Student: What is the target, and where does the antibody sit on it?

Tutor: It is a bacterial DUF1844 domain-containing protein. The modelled site is a helical surface, with exposed methionines and leucines beside charged residues, together with neighbouring loops. All structures and outcomes here are computed, with each verdict coming from a predicted interface rather than an experiment.

Student: The target sequence is: MNTPNENSPQTGHEKLEASFSMLIMSIASSALMSLGLSPDPHTGKMQPDKNVARFNIDLLAILKEKTKTNLTAEEQDLLTHILQDLQMKFLQMK

The starting antibody Fv is: VH: QVQLVQSGAEVKKPGASVKVSCKASGYTFTNYQINWVRQAPGQGLEWMGEIVPFNGYTYYDEKFQGRVTMTRDTSISTAYMELSRLRSDDTAVYYCARTSEFSPPYFVYWGQGTTVTVSS VL: DIQMTQSPSFLSASVGDRVTITCRASQSLFKFLAWYQQKPEKAPKRLIYKASNLESGVPSRFSGSGSGTEFTLTISSLQPEDFATYYCQQHLLSLSTFGQGTKLEIK

Computed backbone of the complex, before any changes:
């Protein structure tokens, strides 16, 4: 569900919780938008940009390296899966 | 009001192909993925694949690779799923579903379903 | 591929009972799992997203919990209209998997 208001909580549906997994997914969402696979939730528009896609994927790779030995098994599984998937999608980008 | 309206029921013979349409309204068609899910009588939901209408990219479940083709026509906001070399066990209700705009995307809006019957 | 297994596959219970359905994933999903209800001859309806967030208009007797590889859907006091088949689903970025379903019958 998309909200028009900046930082507005969704009534009765979703609570915002800061976590490493939510950080991973935030960067992944930015990558998806730049890959042309998801719209910007604020504008509703597709904005593919190969350079921005690479940038966000590289941020996740940096996070993976910088957090080596400091992740729970769940966080490690999520980050590894997400990064691999985004790298595959990037290779398909034209 | 987001709405997905599918084409009508189909009866096919084994070996034929079927093409189901899913017409979207109430949103910008190119901005959201369309997924196809089928359900054989008395069975569970089976994800078939998805299409990204913006660029036409598709991702299919391995089970259907080689038999399924998902396409779209952005000028009429319509997605299509075509399944070839039909068998009797392809008899099912076929649904289209649109993802949500946040990550991870879940299937928020569903079409009404299209019954495809494959019989000799 | 992420495999999703629900238990039980079939459940019979009385009005007023507390019912719990479990979903196990072959890989960690953290909290990224949804639950759907499907009544006969109808399209599925989303009940819960991100493991525990209740969809608007869904009765508060429904709740979800869990993270990682194990998730539960609970109905705290079963009502006659709750007889249906329930599915868990993962869909992180692409490729989706549903559990095989849990058919809930009301005695």
């Amino acid at each position: 569900m998309n909200t028009p208001n900046e930082n507005s909580p969704q009534t009765g549906h979703e609570k915002l919780e800061a976590s490493f997994s939510m950080l991973i997914m935030s960067i992944a969402s930015s990558a998806l938008m730049s890959l042309g696979l998801s719209p910007d939730p604020h504008t509703g528009k597709m904005q593919p940009d190969k350079n921005v896609a690479r940038f966000n994927i590289d941020l996740l790779a940096i996070l993976k390296e910088k957090t080596k030995t400091n992740l729970t098994a769940e966080e490690q599984d999520l980050l590894t899966h997400i990064l691999q998937d985004l790298q595959m999608k990037f290779l398909q980008m034209k | 009001q987001v709405q997905l309206v599918q084409s009508g029921a189909e009866v096919k013979k084994p070996g034929a192909s079927v093409k189901v349409s899913c017409k979207a309204s109430g949103y910008t068609f190119t901005n959201y993925q369309i997924n196809w899910v089928r359900q054989a009588p008395g069975q569970g939901l089976e994800w078939m694949g998805e299409i990204v209408p913006f660029n036409g990219y598709t991702y299919y479940d391995e089970k259907f690779q080689g038999r399924v083709t998902m396409t779209r026509d952005t000028s009429i906001s319509t997605a299509y799923m075509e399944l070839s070399r039909l068998r009797s066990d392809d008899t099912a209700v076929y649904y289209c579903a649109r993802t949500s705009e946040f990550s991870p995307p879940y299937f928020v809006y569903w079409g009404q379903g299209t019954t495809v019957t494959v019989s000799s | 591929d992420i495999q999703m297994t629900q238990s039980p596959s079939f459940l019979s219970a009385s009005v007023g009972d507390r019912v719990t359905i479990t979903c196990r994933a072959s890989q960690s999903l953290f909290k990224f799992l949804a639950w759907y209800q499907q009544k006969p001859e109808k399209a599925p309806k989303r009940l819960i997203y991100k493991a525990s967030n209740l969809e608007s208009g869904v009765p508060s007797r429904f709740s979800g919990s869990g993270s990682g590889t194990e998730f539960t859907l609970t109905i705290s006091s079963l009502q006659p209209e709750d007889f249906a088949t329930y599915y868990c689903q993962q869909h992180l970025l692409s490729l989706s998997t549903f559990g095989q379903g849990t058919k809930l019958e009301i005695k």

How are the residues named?

Tutor: H: and L: mark the antibody's heavy and light chains, and target residues have no prefix. Numbering is sequential along each chain, not by an antibody scheme. Each mutant is built on and compared with the baseline, the best design so far.

Student: What happens with H:N31V in CDR-H1 and L:F32L in CDR-L1?

Tutor: The pair is predicted to be deleterious. In the baseline, H:N31 rests on P39 and hydrogen-bonds to the G44 backbone, while L:F32 lies against M25. Valine cannot make that bond and leucine offers less surface, but the mutant's placement is uncertain, so neither explanation is established.

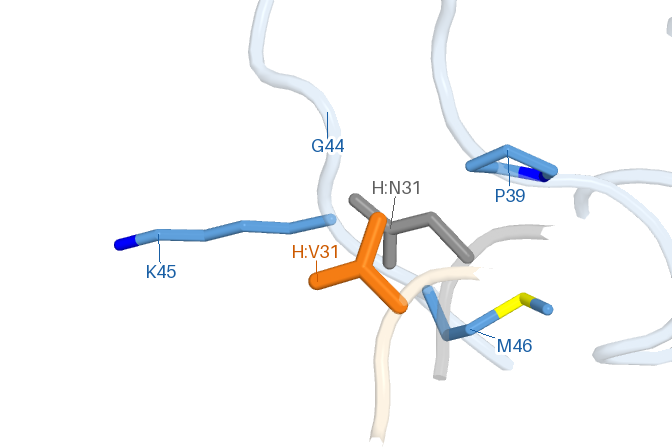
H:N31V near P39, G44 and M46, with the old side chain gray, the new one orange and target residues blue. These views use one predicted model apiece and draw its polar contacts as dashes; the text counts only contacts that most of the models share.

Student: And framework L:Y49W with L:L54N in CDR-L2?

Tutor: That is predicted to be neutral, so the baseline stays. The larger ring extends contact from E14 to G12 and H13, while L:54 only grazes that loop before and after. H:Y57 also gains contacts with M93 and K94, yet the extra contact brings no clear advantage.

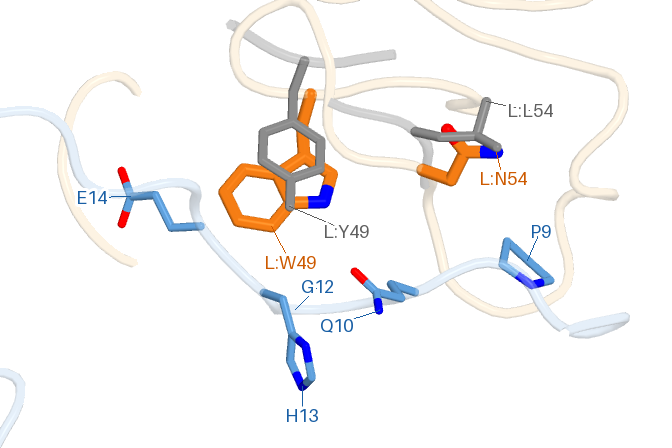
L:Y49W and L:L54N beside G12, H13 and E14.

Student: What about H:F54Y in CDR-H2?

Tutor: Predicted affinity is essentially unchanged, and the replacement is not kept. Either ring lies against M46 and P48, so the hydroxyl seems tolerated without adding anything.

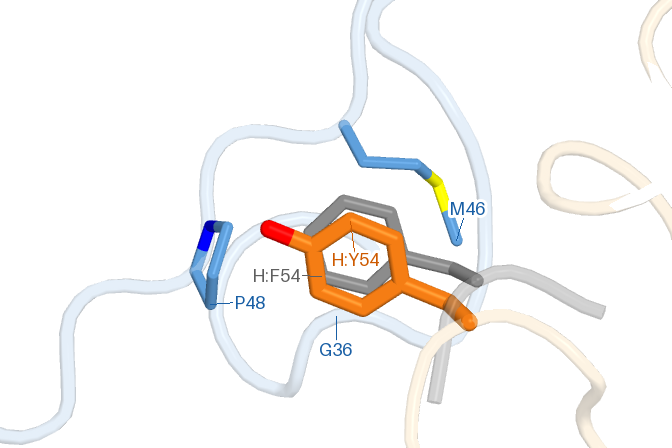
H:F54Y with G36, M46 and P48.

Student: How do L:S56T in CDR-L2 and L:L92Y in CDR-L3 fare?

Tutor: They score below the baseline. L:S56 has no consistent partner, whereas L:L92 sits against L78 and H81. Tyrosine may be too bulky there, but the mutant has no reliable modelled arrangement, and the two effects cannot be separated.

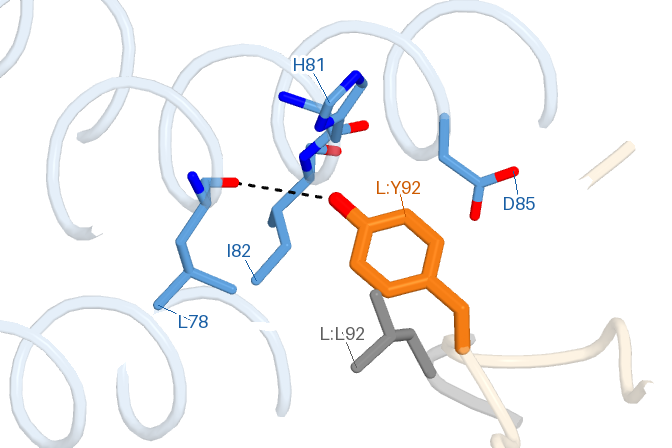
L:L92Y near L78, H81, I82 and D85.

Student: What if H:N31V is paired with L:L92W?

Tutor: That gives a predicted loss. Valine removes the side chain that bonds to G44, and tryptophan may crowd the leucine's place by L78 and H81. Again the geometry is too uncertain to say, and either replacement could be responsible.

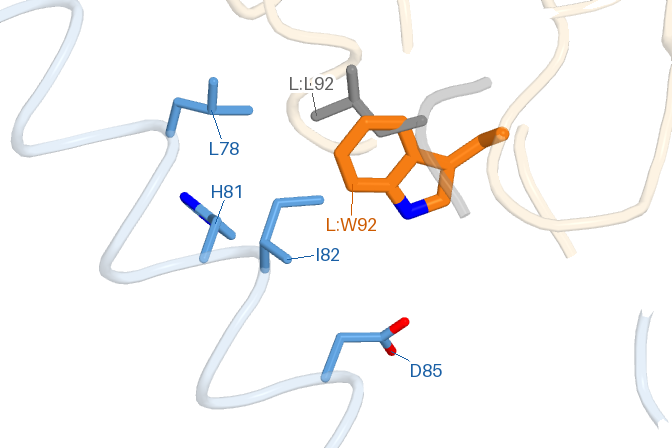
L:L92W near L78, H81, I82 and D85.

Student: What do H:P104F and H:F107R do in CDR-H3?

Tutor: They bring a large predicted gain and become the baseline. Neither old residue holds a steady contact. Now H:F104 meets M33 and P41, good nonpolar partners for a ring, and H:R107 lies along Q10. The antibody shifts, with H:Y32 and H:R98 gaining hydrogen bonds to the E6 and N7 stretch. Engaging this N-terminal segment probably helps, though the credit belongs to the pair.

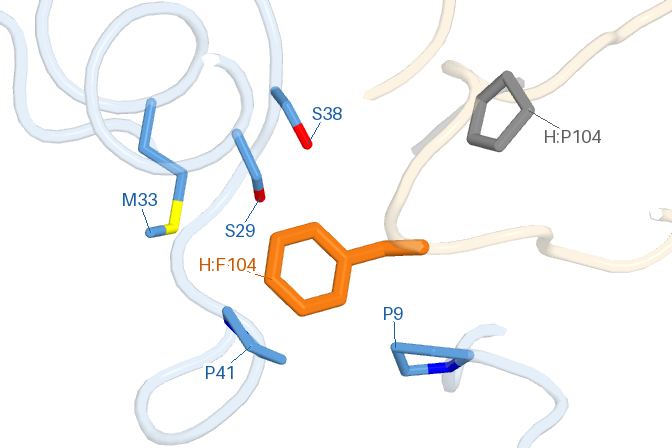
H:P104F near P9, M33 and P41, with the old binder laid onto the new pose.

Student: And L:L93F in CDR-L3?

Tutor: Predicted affinity rises sharply, and this is carried forward too. The ring keeps the leucine's contacts with I82 and D85 and trades target L32 for H81, suggesting that a broad, flat side chain suits this helix face. Elsewhere, H:V2 reaches E6, H:Y59 reaches Q92, and H:R107 bonds to the N5 backbone.

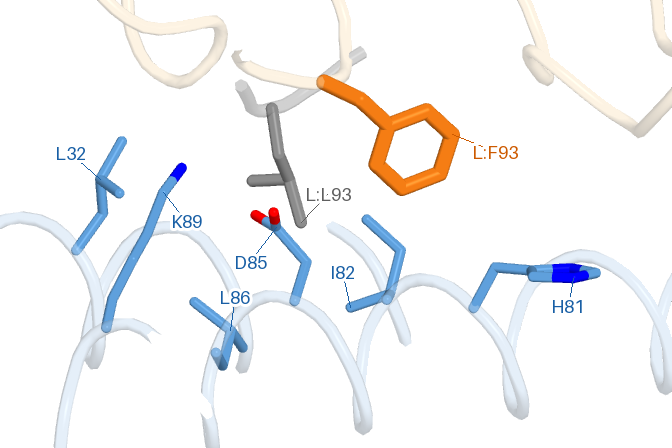
L:L93F among target L32, H81, I82 and D85.

Student: What comes of H:N31G with L:F93Y?

Tutor: A large predicted loss. Glycine gives up the G44 bond and only brushes P39 and M46, and some contacts with N5 and E6 disappear. Tyrosine keeps the phenylalanine's partners, although its hydroxyl might be costly to bury. Either replacement, or both, could be at fault.

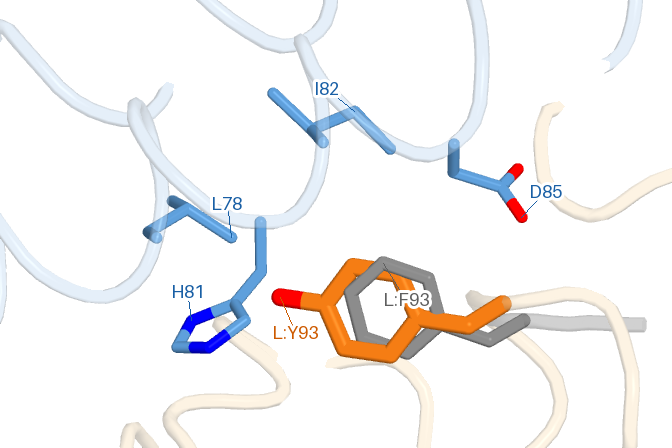
L:F93Y beside H81, I82 and D85.

Student: How about H:G26L in CDR-H1?

Tutor: It scores level with the baseline and is not retained. This position bonds to N7 through its backbone, which leucine does as well. L:N53 loses hydrogen bonds to H13 and E14 without evident net cost.

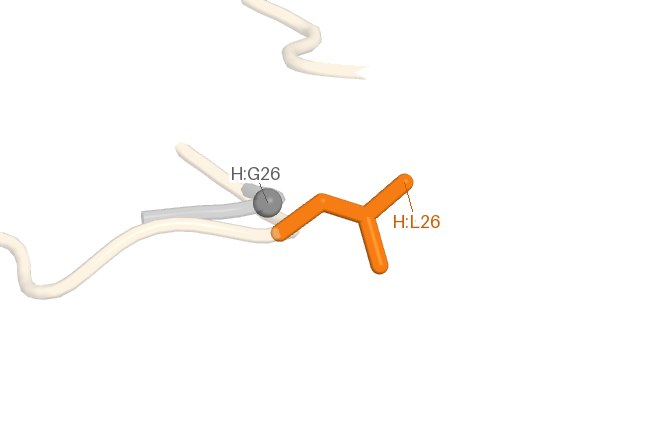
H:G26L, with no target residue close enough to be drawn.

Student: And H:T30M, in the same loop?

Tutor: It is predicted to be deleterious. Both residues merely skim M46, so local contacts do not explain why. The effect may be indirect: H:F104 exchanges P9 for S38, and H:R107 loses its bond to N5.

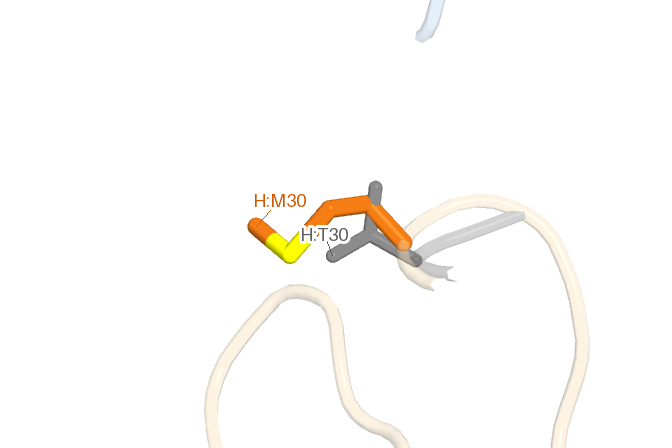
H:T30M, with no target residue within drawing range.

Student: What about L:L92V and L:S94G, both in CDR-L3?

Tutor: Predicted affinity falls steeply. L:L92 now packs against I82, which the shorter valine hardly reaches. Glycine loses the serine's hydrogen bond to K89, though its backbone bonds to D85. CDR-H3 also loses contacts with P9, S29 and P41, so the pair may loosen the wider interface.

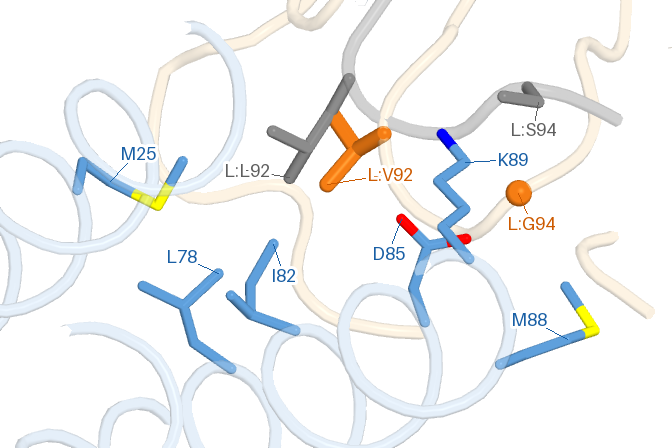
L:L92V and L:S94G near I82, D85 and K89.

Student: How does H:P105H in CDR-H3 do?

Tutor: It scores below the baseline. The backbone hydrogen bond with Q10 survives and L:L92 gains M25, but H:S103 leaves S29, H:V2 leaves E6 and H:Y59 loses its packing on Q92. Proline's rigidity may hold the loop in a useful shape.

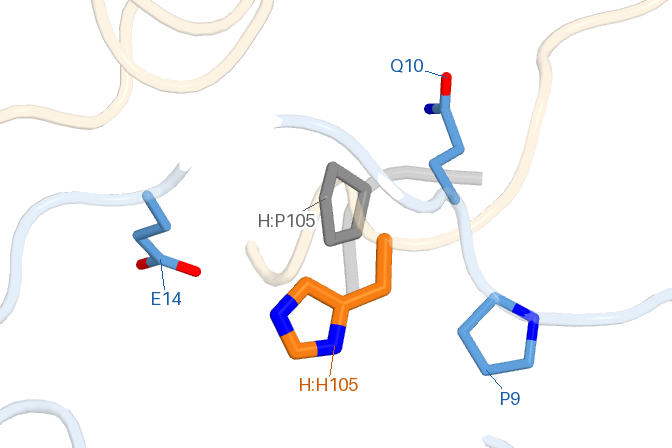
H:P105H beside P9, Q10 and E14.

Student: What does H:F54M do?

Tutor: It brings a predicted loss. Methionine keeps M46 but no longer reaches P48, and new contacts elsewhere do not compensate. Since phenylalanine and tyrosine touch both and fare alike, a ring seems better suited to spanning this patch.

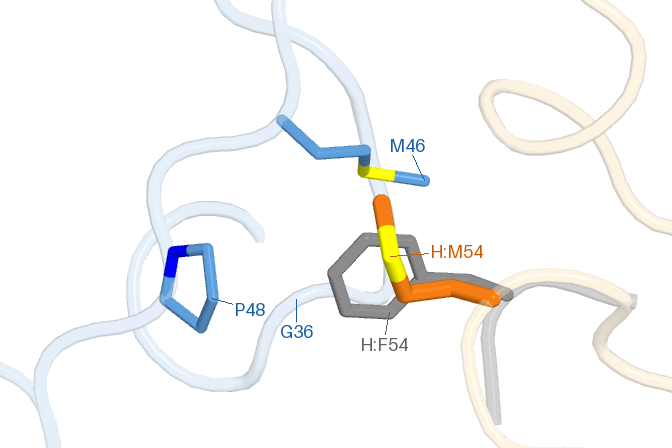
H:F54M with G36, M46 and P48.

Student: And H:R107L?

Tutor: That is predicted to be strongly deleterious. Arginine bonds to the N5 backbone and lies along Q10, whereas leucine finds no stable partner. The antibody shifts, and H:V2 and H:G26 lose their bonds to E6 and N7. This isolates the arginine's importance in this baseline, plausibly as a long hydrogen-bond donor that secures the N-terminal segment.

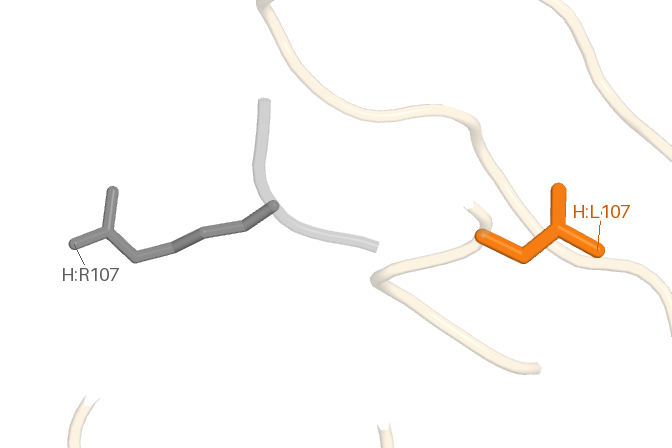
H:R107L, with the old binder laid onto the new pose and no target residue close enough to be drawn.

Student: What happens with H:S103P in CDR-H3?

Tutor: It is predicted to be beneficial and becomes the baseline. Serine packs only against S29, while proline adds target L32 and S38. Its compact ring probably fills the space better and may stiffen the loop. Elsewhere, L:S28 gains packing against E74 and H:V2 loses it against E6.

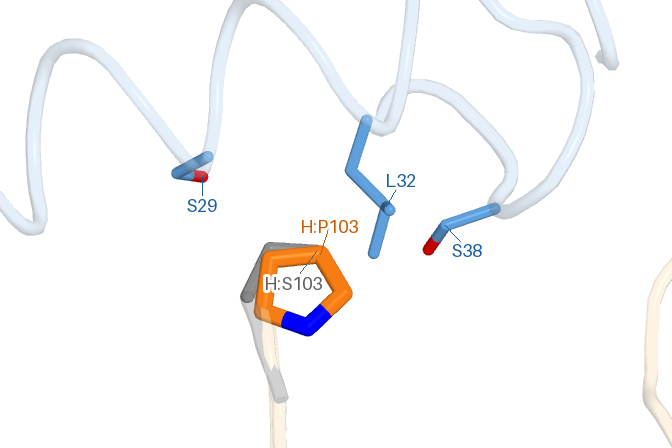
H:S103P beside target S29, L32 and S38.

Student: How about H:Y27A in CDR-H1 with H:F102Q in CDR-H3?

Tutor: Predicted affinity falls. H:Y27 only grazes N7, and alanine has no lasting contact. H:F102 covers target M25, A28, S29 and L32, of which glutamine retains only M25. Losing that largely hydrophobic packing looks the likelier cause, but no mutant separates the two.

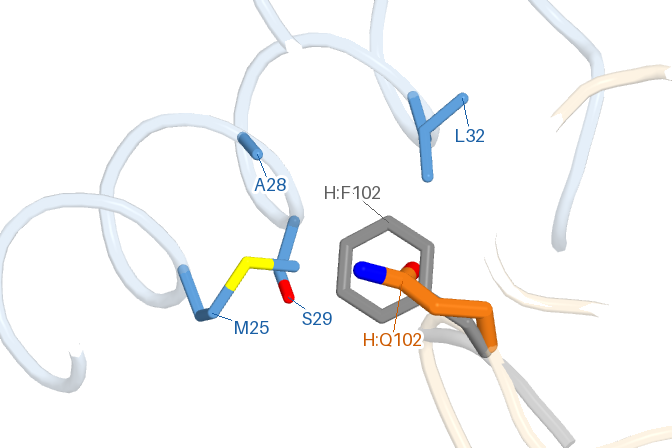
H:F102Q against target M25, A28, S29 and L32.

Student: And H:F54M together with L:S94W?

Tutor: The combination scores below the baseline. Methionine again loses P48. Tryptophan keeps the backbone bond to D85 and lies against M88, K89 and Q92, but gives up the serine's side-chain bonds to D85 and K89. H:F54M alone is a predicted loss on an earlier baseline, so the tryptophan's own effect remains unclear.

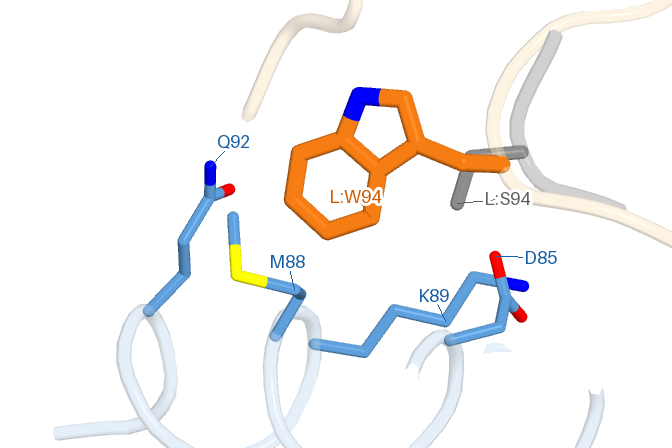
L:S94W near D85, M88, K89 and Q92.

Student: Which design comes out best overall?

Tutor: The one carrying H:S103P, H:P104F, H:F107R and L:L93F. Its predicted affinity is far above that of the start, and its interface is confidently modelled, though real binding is unknown.

Its sequence is: VH: QVQLVQSGAEVKKPGASVKVSCKASGYTFTNYQINWVRQAPGQGLEWMGEIVPFNGYTYYDEKFQGRVTMTRDTSISTAYMELSRLRSDDTAVYYCARTSEFPFPYRVYWGQGTTVTVSS VL: DIQMTQSPSFLSASVGDRVTITCRASQSLFKFLAWYQQKPEKAPKRLIYKASNLESGVPSRFSGSGSGTEFTLTISSLQPEDFATYYCQQHLFSLSTFGQGTKLEIK

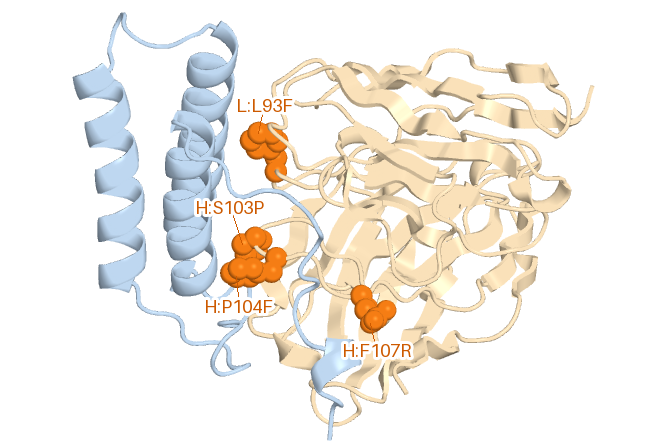
The whole final complex, with the target pale blue, the binder pale orange and side chains that differ from the start as orange spheres.

Student: So what does this target want from a binder?

Tutor: The predictions favor a CDR-H3 that combines nonpolar packing with polar reach. That means phenylalanines at H:102 and H:104 with proline between them, covering the helix from M25 to M33 and the adjoining loop. It also means proline at H:105 and arginine at H:107, which join H:R98 in engaging the segment from E6 to Q10.

Around that core, they favor an aromatic ring at H:54 across M46 and P48, and phenylalanine at L:93 against H81, I82 and D85. Leucine at L:92 and the small hydrogen-bonding residues H:N31 and L:S94 look worth keeping, although that evidence comes only from paired replacements.

They argue against leucine at H:107, histidine at H:105 and methionine at H:54 or H:30, and less certainly against resizing L:92 or putting glycine in place of a hydrogen-bonding side chain. Extra bulk at H:26 or L:49 shows no predicted benefit in these mutants.